Mutations in a nanobody directed at a bacterial cupin

The target was a bacterial cupin type-2 domain-containing protein.

Target sequence: MSGYSINIEEKTLAGNNFREVLYTTKRSQLVIMTLQPGEEIGLEHHDGHDQFIRVEAGEGVALLDGEEHKLEDGVAVVIPAGTEHNVINTSKTEPMRLYTLYTPPEHPDGIIHATKAEADEYERQHGH

Starting nanobody, numbered sequentially: QVQLVESGGGSVQAGGSLRLSCAASGVVSILDRMGWFRQAPGKQREFVAAIYLEVGKTYYADSVKGRFTITRDNAKNTMYLQMDSLKPEDTAVYYCNAVRWINADSPEKYWGQGTQVTVSS

Modelled complex:
Amino acid sequence: MSGYSINIEEKTLAGNNFREVLYTTKRSQLVIMTLQPGEEIGLEHHDGHDQFIRVEAGEGVALLDGEEHKLEDGVAVVIPAGTEHNVINTSKTEPMRLYTLYTPPEHPDGIIHATKAEADEYERQHGH
Amino acid sequence: QVQLVESGGGSVQAGGSLRLSCAASGVVSILDRMGWFRQAPGKQREFVAAIYLEVGKTYYADSVKGRFTITRDNAKNTMYLQMDSLKPEDTAVYYCNAVRWINADSPEKYWGQGTQVTVSS
Repeated sequence: MSGYSINIEEKTLAGNNFREVLYTTKRSQLVIMTLQPGEEIGLEHHDGHDQFIRVEAGEGVALLDGEEHKLEDGVAVVIPAGTEHNVINTSKTEPMRLYTLYTPPEHPDGIIHATKAEADEYERQHGH
Repeated sequence: QVQLVESGGGSVQAGGSLRLSCAASGVVSILDRMGWFRQAPGKQREFVAAIYLEVGKTYYADSVKGRFTITRDNAKNTMYLQMDSLKPEDTAVYYCNAVRWINADSPEKYWGQGTQVTVSS
């Protein structure tokens, strides 16, 4: 495959889907996410995946094995495999917009979940 | 600039309940998160529960999940910890805590004086 390039800042800032997979290889998966005010990704861990997160806009908190890490524009978070984590938008008014890289891929290629509810429904149906 | 005062501690038999209060005063509008920590004799201070003030989301330590409930009365600037099904291992000094993030690297932390909770078997 020839690869993929995009202005990730512009793409992330223009997004409005809870989760949108942009590009998937055998070893990497680029995803953008928008958390509406008060939304959260949800408490989880990935035994076989590291996850990089970069916040392009918004404010919130990442919980990593119960430790709080403040999120704001420009913050990067690296989540090692096995770390229990959550990401919470702590603003009542503003979305949090972030992109993430899974190593290796976590989600089906090309999947889009417009809302948290759609993402939760998908995971319920597929045994996650 | 922010003061936190706990109340409601005391002695109770195992299986009992207590409700702790934390009154916040001063420039409370700057606070991002309030919560409870506890410290038993000879142990390090440990996290119990937190509430993110703008959105009302709560988070609990595994050891208290399902037994403790954190709530807030915005009108009174008071946070509560309802402690049910208490066990002797819940015996500790409970501290009210609050955080303001100036930025991701610069938290300001505020602590109350602590209130003793004793659970006898």

All structures and binding outcomes below were predicted by computation, and none was measured.

1. The first mutant changed K to I at position 57 in CDR2, where the lysine had formed a salt bridge with target E40. Predicted binding was about the same, and the starting design was retained. I57 lay against target G38 and I88, so nonpolar contact may have offset the lost charge pair.

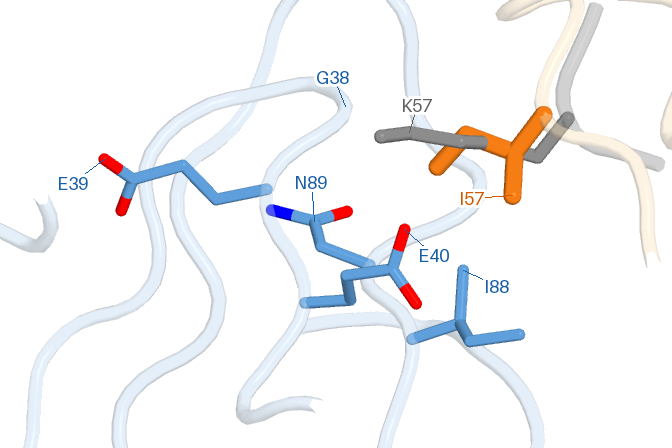
K to I at position 57, with the old side chain gray, the new one orange and target residues, including G38, E40 and I88, blue. The close-ups each come from a single predicted structure, whose polar contacts are dashed; the discussion ignores those that don't recur across predictions.

2. The same salt-bridging lysine was next mutated from K to Y at position 57. This was predicted to improve binding, and the mutant became the best design so far. Y57 hydrogen-bonded to target E40 and N86 and rested against E40 and I88, a mix of polar and nonpolar contact that may have suited this patch. Elsewhere, binder W101 lost contact with target E68, and binder D62 came near the like-charged target E84.

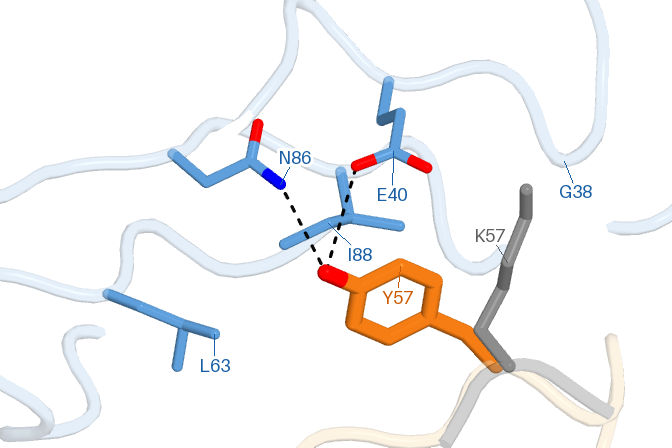
K to Y at position 57, with target E40, N86 and I88.

3. This mutant combined Y to F at position 52 and E to A at position 54, both in CDR2, with V to K at position 99 in CDR3. Y52 had touched target V61 and T90 and hydrogen-bonded to E68. E54 had touched target S91 and K92, bonding to the K92 backbone, but lay near the acidic E59; V99 had no stable contact. The calculation favored the combination, and all three mutations were carried forward. F52 sat against target V61, E68 and T90, A54 only grazed T90 and K92, and K99 formed a salt bridge with E68, which binder Y59 and W101 now also touched. The new charge pair and relief of repulsion were plausible causes, although no mutation was isolated.

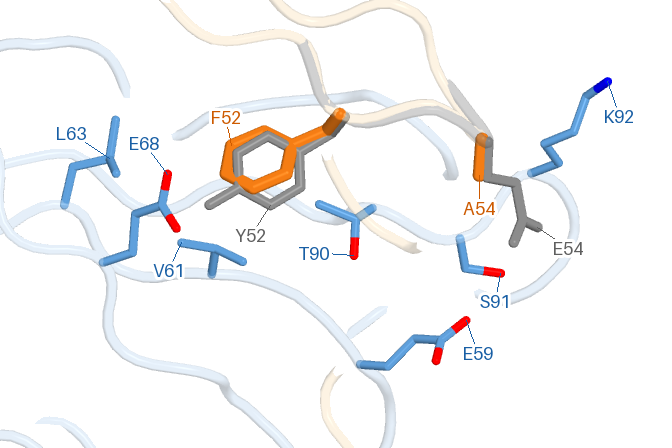
Y to F at position 52 and E to A at position 54, with target E59, V61, E68, T90 and K92.

4. Mutation of A to V at position 54 enlarged a CDR2 residue that had scarcely reached target T90 and K92. Expected binding hardly moved, so alanine stayed. V54 made contact with target K92, but binder F52 lost target T90 and binder Y57 lost target E40, which may have cancelled any gain.

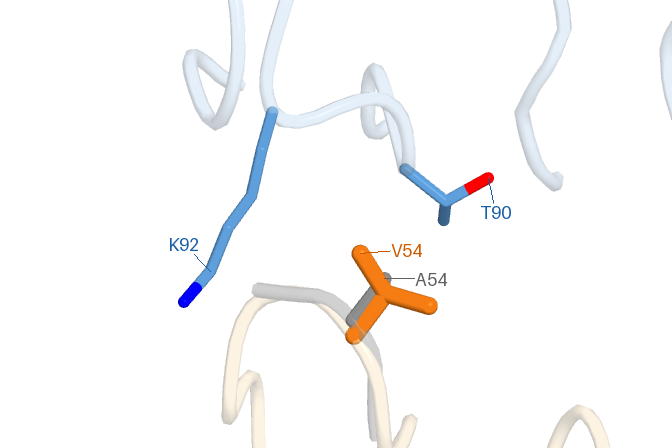
A to V at position 54, with target T90 and K92.

5. Three mutations were made together: F to I at position 52, K to Q at position 99 and N to G at position 103 in CDR3. F52 had contacted target V61, E68 and T90, K99 had paired with target E68, and N103 had brushed target E72. The mutant was expected to be a far weaker binder and was discarded. No reliable bound arrangement emerged. Loss of the ring, loss of the charge or a more flexible loop could each have contributed.

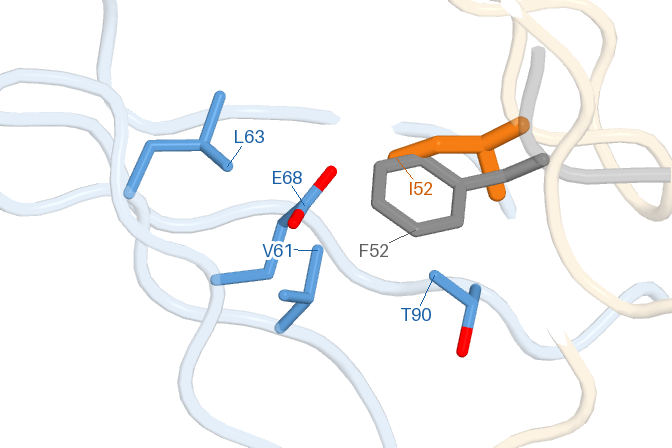
F to I at position 52, with target V61, L63, E68 and T90.

6. In CDR3, W to F at position 101 replaced a tryptophan that had lain against target V61, E68 and K70. The mutation was predicted to impair binding severely and was not kept. The complex could not be modelled with confidence, but the smaller ring may have been unable to cover the same surface.

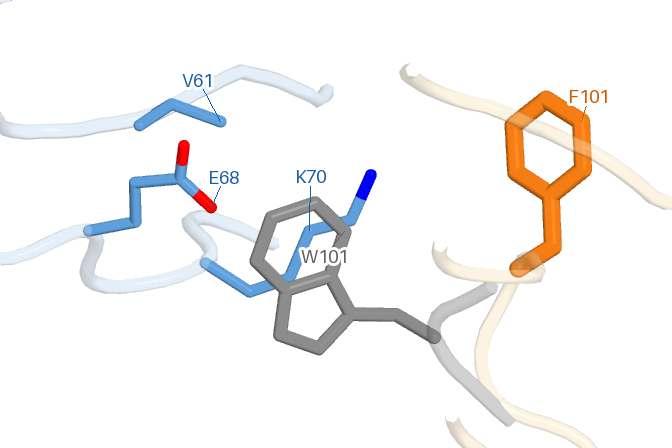
W to F at position 101, overlaid on the earlier design's pose, with target V61, E68 and K70.

7. Mutation of Y to I at position 57 removed the tyrosine that had hydrogen-bonded to target E40 and N86 and touched I88. The calculation showed no clear preference, and tyrosine remained. I57 contacted target G38 and I88, while binder F52 exchanged target E68 for I88. The earlier advantage of tyrosine therefore seemed to depend on the surrounding binder residues.

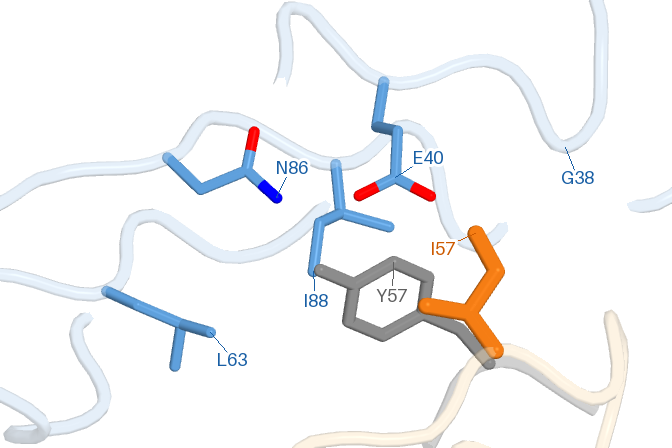
Y to I at position 57, with target G38, E40, N86 and I88.

8. The tryptophan contacting target V61, E68 and K70 was changed from W to Y at position 101. The calculation strongly disfavored this mutant, and it was dropped. Y101 hydrogen-bonded to target E68 and still touched K70, but no longer reached V61. A polar bond apparently could not replace the broad surface of the indole ring.

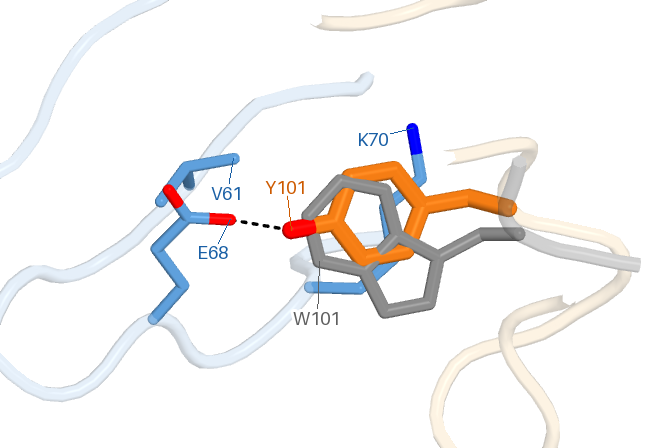
W to Y at position 101, with target V61, E68 and K70.

9. This mutant joined A to M at position 50 in CDR2 with W to Y at position 101 and A to Y at position 104 in CDR3. A50 had marginal contact with target E68, and W101 had touched target V61, E68 and K70. A104 had sat against target K70 and E72, with its backbone hydrogen-bonded to E72. The set was predicted to diminish binding greatly and was rejected. No dependable pose was obtained. Tyrosine at 101 had caused a large predicted loss alone, so the effects of enlarging the alanines remained unknown.

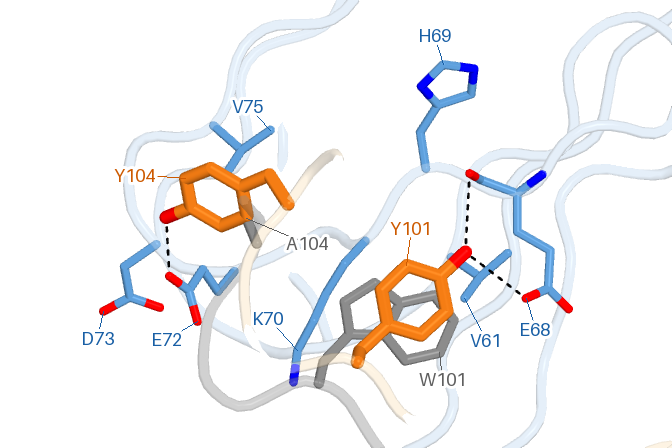
W to Y at position 101 and A to Y at position 104, with target V61, E68, K70 and E72.

10. In CDR2, V to I at position 55 lengthened a side chain lying against target G38, T90 and K92. Predicted binding was essentially unchanged, and valine was kept. I55 met the same residues, while binder F52 lost contact with target E68. The added carbon appeared to find nothing new on these target loops.

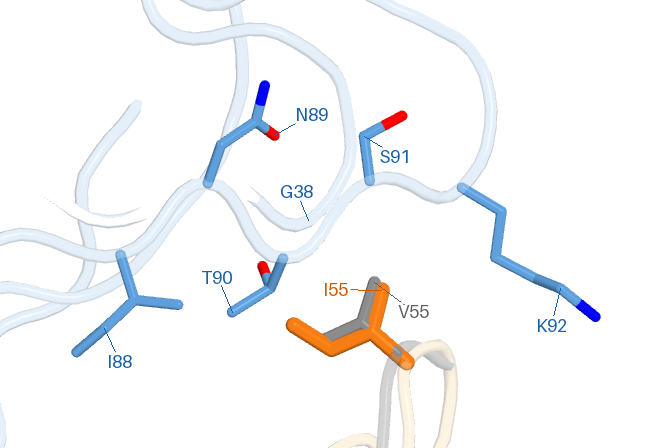
V to I at position 55, with target G38, T90 and K92.

11. Mutation of Y to N at position 59 replaced a CDR2 tyrosine that had touched target L63 and E68 and hydrogen-bonded to E68. The mutant was expected to bind about equally well and was not adopted. N59 kept only the L63 contact; binder Y57 also lost target E40, and binder W101 lost target V61. The contacts did not explain why these losses were tolerated.

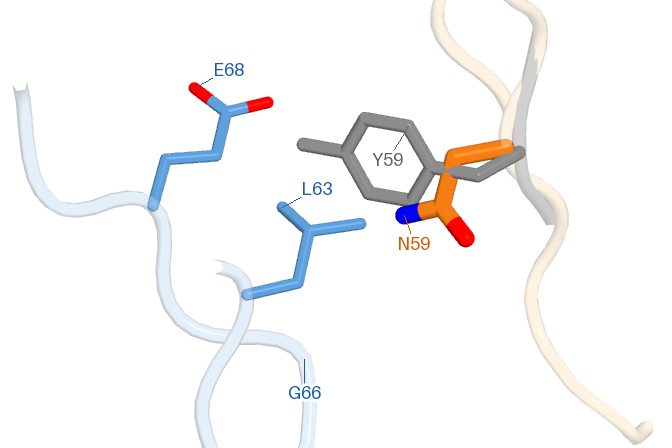
Y to N at position 59, with target L63, G66 and E68.

12. In CDR3, K to E at position 109 reversed the charge of a residue without persistent target contact. This was predicted to boost binding, giving a new best design so far. E109 made no lasting contact either. Binder Y57 lost its contacts with target E40, and binder D62 no longer lay near target E84. An indirect effect on loop shape or electrostatics was possible, but the contacts offered no clear explanation.

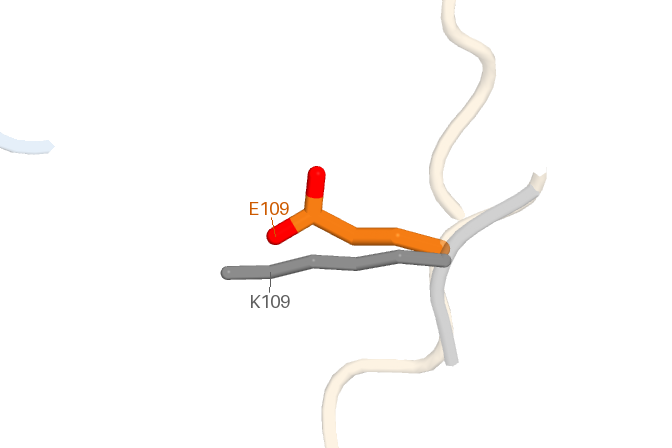
K to E at position 109, with no target residue near enough to draw.

13. Mutation of W to E at position 101 replaced a ring that now rested on target E68 and K70. A much weaker binder was predicted, and tryptophan was retained. E101 touched target K70 but placed its negative charge near E68. Binder A104 lost its contact and backbone bond with target E72, although binder Y57 regained target E40. Repulsion probably compounded the loss of the large ring.

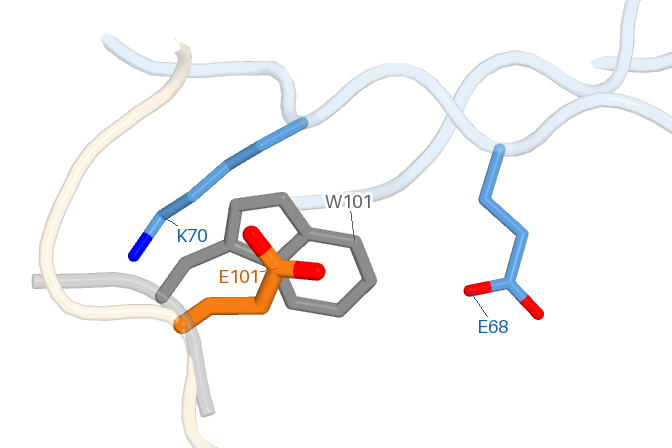
W to E at position 101, with target E68 and K70.

14. This mutant carried V to H at position 55, W to T at position 101 and A to R at position 104. On the target, the valine had contacted G38, T90 and K92, the tryptophan E68 and K70, and the alanine K70 and E72. The combination was heavily disfavored by the calculation and was set aside. It could not be placed reliably on the target. Removing tryptophan may have been sufficient, leaving the roles of H55 and R104 unresolved.

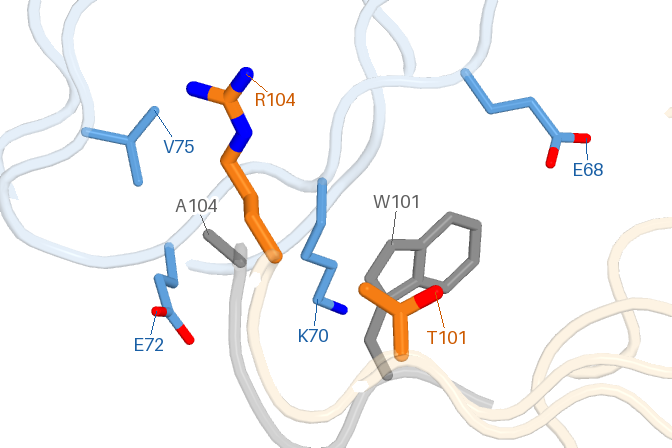
A to R at position 104 and W to T at position 101, overlaid on the earlier design's pose, with target E68, K70 and E72.

15. Two reversions, A to E at position 54 and K to V at position 99, accompanied W to Y at position 101. A54 had grazed target T90 and K92, K99 had paired with target E68, and W101 had touched target E68 and K70. Together they were predicted to impair binding sharply, and none was kept. E54 regained its contacts with target S91 and K92 and its proximity to E59, while V99 had no stable partner. Y101 touched target E68 and K70 and hydrogen-bonded to E68, against which binder Y59 no longer rested. Less favorable charges may have added to the cost of replacing tryptophan.

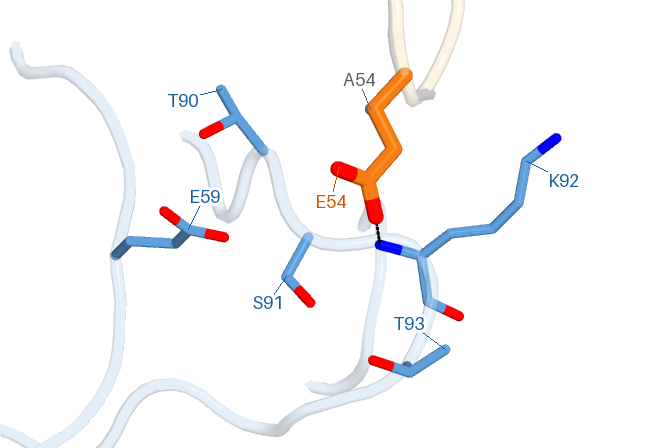
A to E at position 54, with target E59, S91 and K92.

16. The mutation W to F at position 101 was repeated in the design carrying E109, where tryptophan contacted target E68 and K70. It was again predicted to diminish binding greatly and was rejected. F101 touched only target K70, and binder A104 no longer nestled against target E72. This suggested that the larger ring both spanned the target strand and helped seat the neighboring part of CDR3.

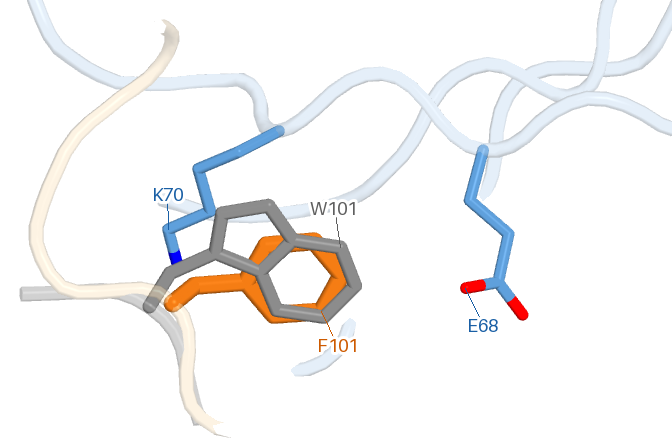
W to F at position 101, with target E68 and K70.

17. In CDR3, D to N at position 105 neutralized a residue with no consistent target contact. Predicted binding stayed about level, and aspartate was retained. N105 also lacked a stable partner, suggesting that this charge mattered little.

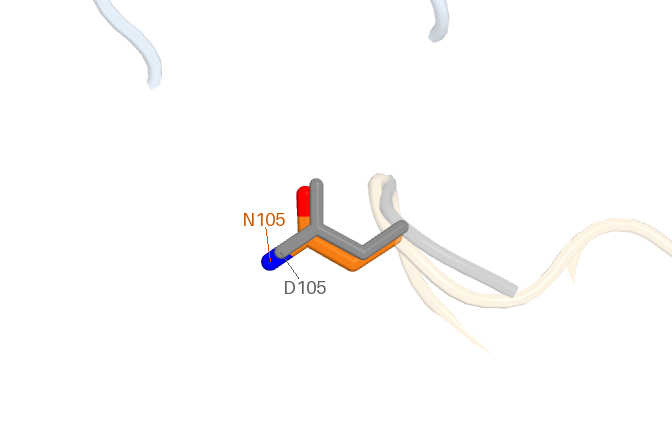
D to N at position 105, with no target residue near enough to draw.

The best design overall was mutant 12, which differed from the start by F52, A54, Y57, K99 and E109. Its interface was modelled with confidence, and it was expected to be a far stronger binder than the starting nanobody.

Final sequence: QVQLVESGGGSVQAGGSLRLSCAASGVVSILDRMGWFRQAPGKQREFVAAIFLAVGYTYYADSVKGRFTITRDNAKNTMYLQMDSLKPEDTAVYYCNAKRWINADSPEEYWGQGTQVTVSS

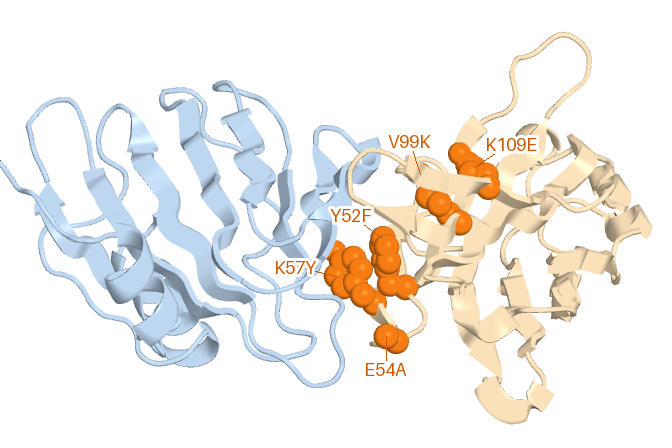
The final complex, with the target pale blue, the binder pale orange and the side chains that differ from the start as orange spheres.

The predictions favored a binder built around target E68, with the positive side chains of binder R33 and K99 forming salt bridges to it and binder W101 lying across target E68 and K70. Tryptophan at 101 was the clearest requirement, as F, Y and E each caused a large predicted loss. Binder A104 extended the interface to target K70 and E72, and binder F52 supplied a nonpolar ring against target V61 and T90. Positions 52, 99 and 104 were changed only in combinations, however, and position 33 was never varied.

The other contacts were more tolerant in the calculations. Position 55 accepted V or I against the target loops, position 59 accepted Y or N beside target L63, and position 54 accepted A or V. At position 57, tyrosine against target N86 and I88 was favored over lysine, although isoleucine later matched it. Glutamate was favored over lysine at 109 for no evident reason. The predictions argued above all against shrinking W101 and, more tentatively, against placing acidic side chains beside target E68 or E59.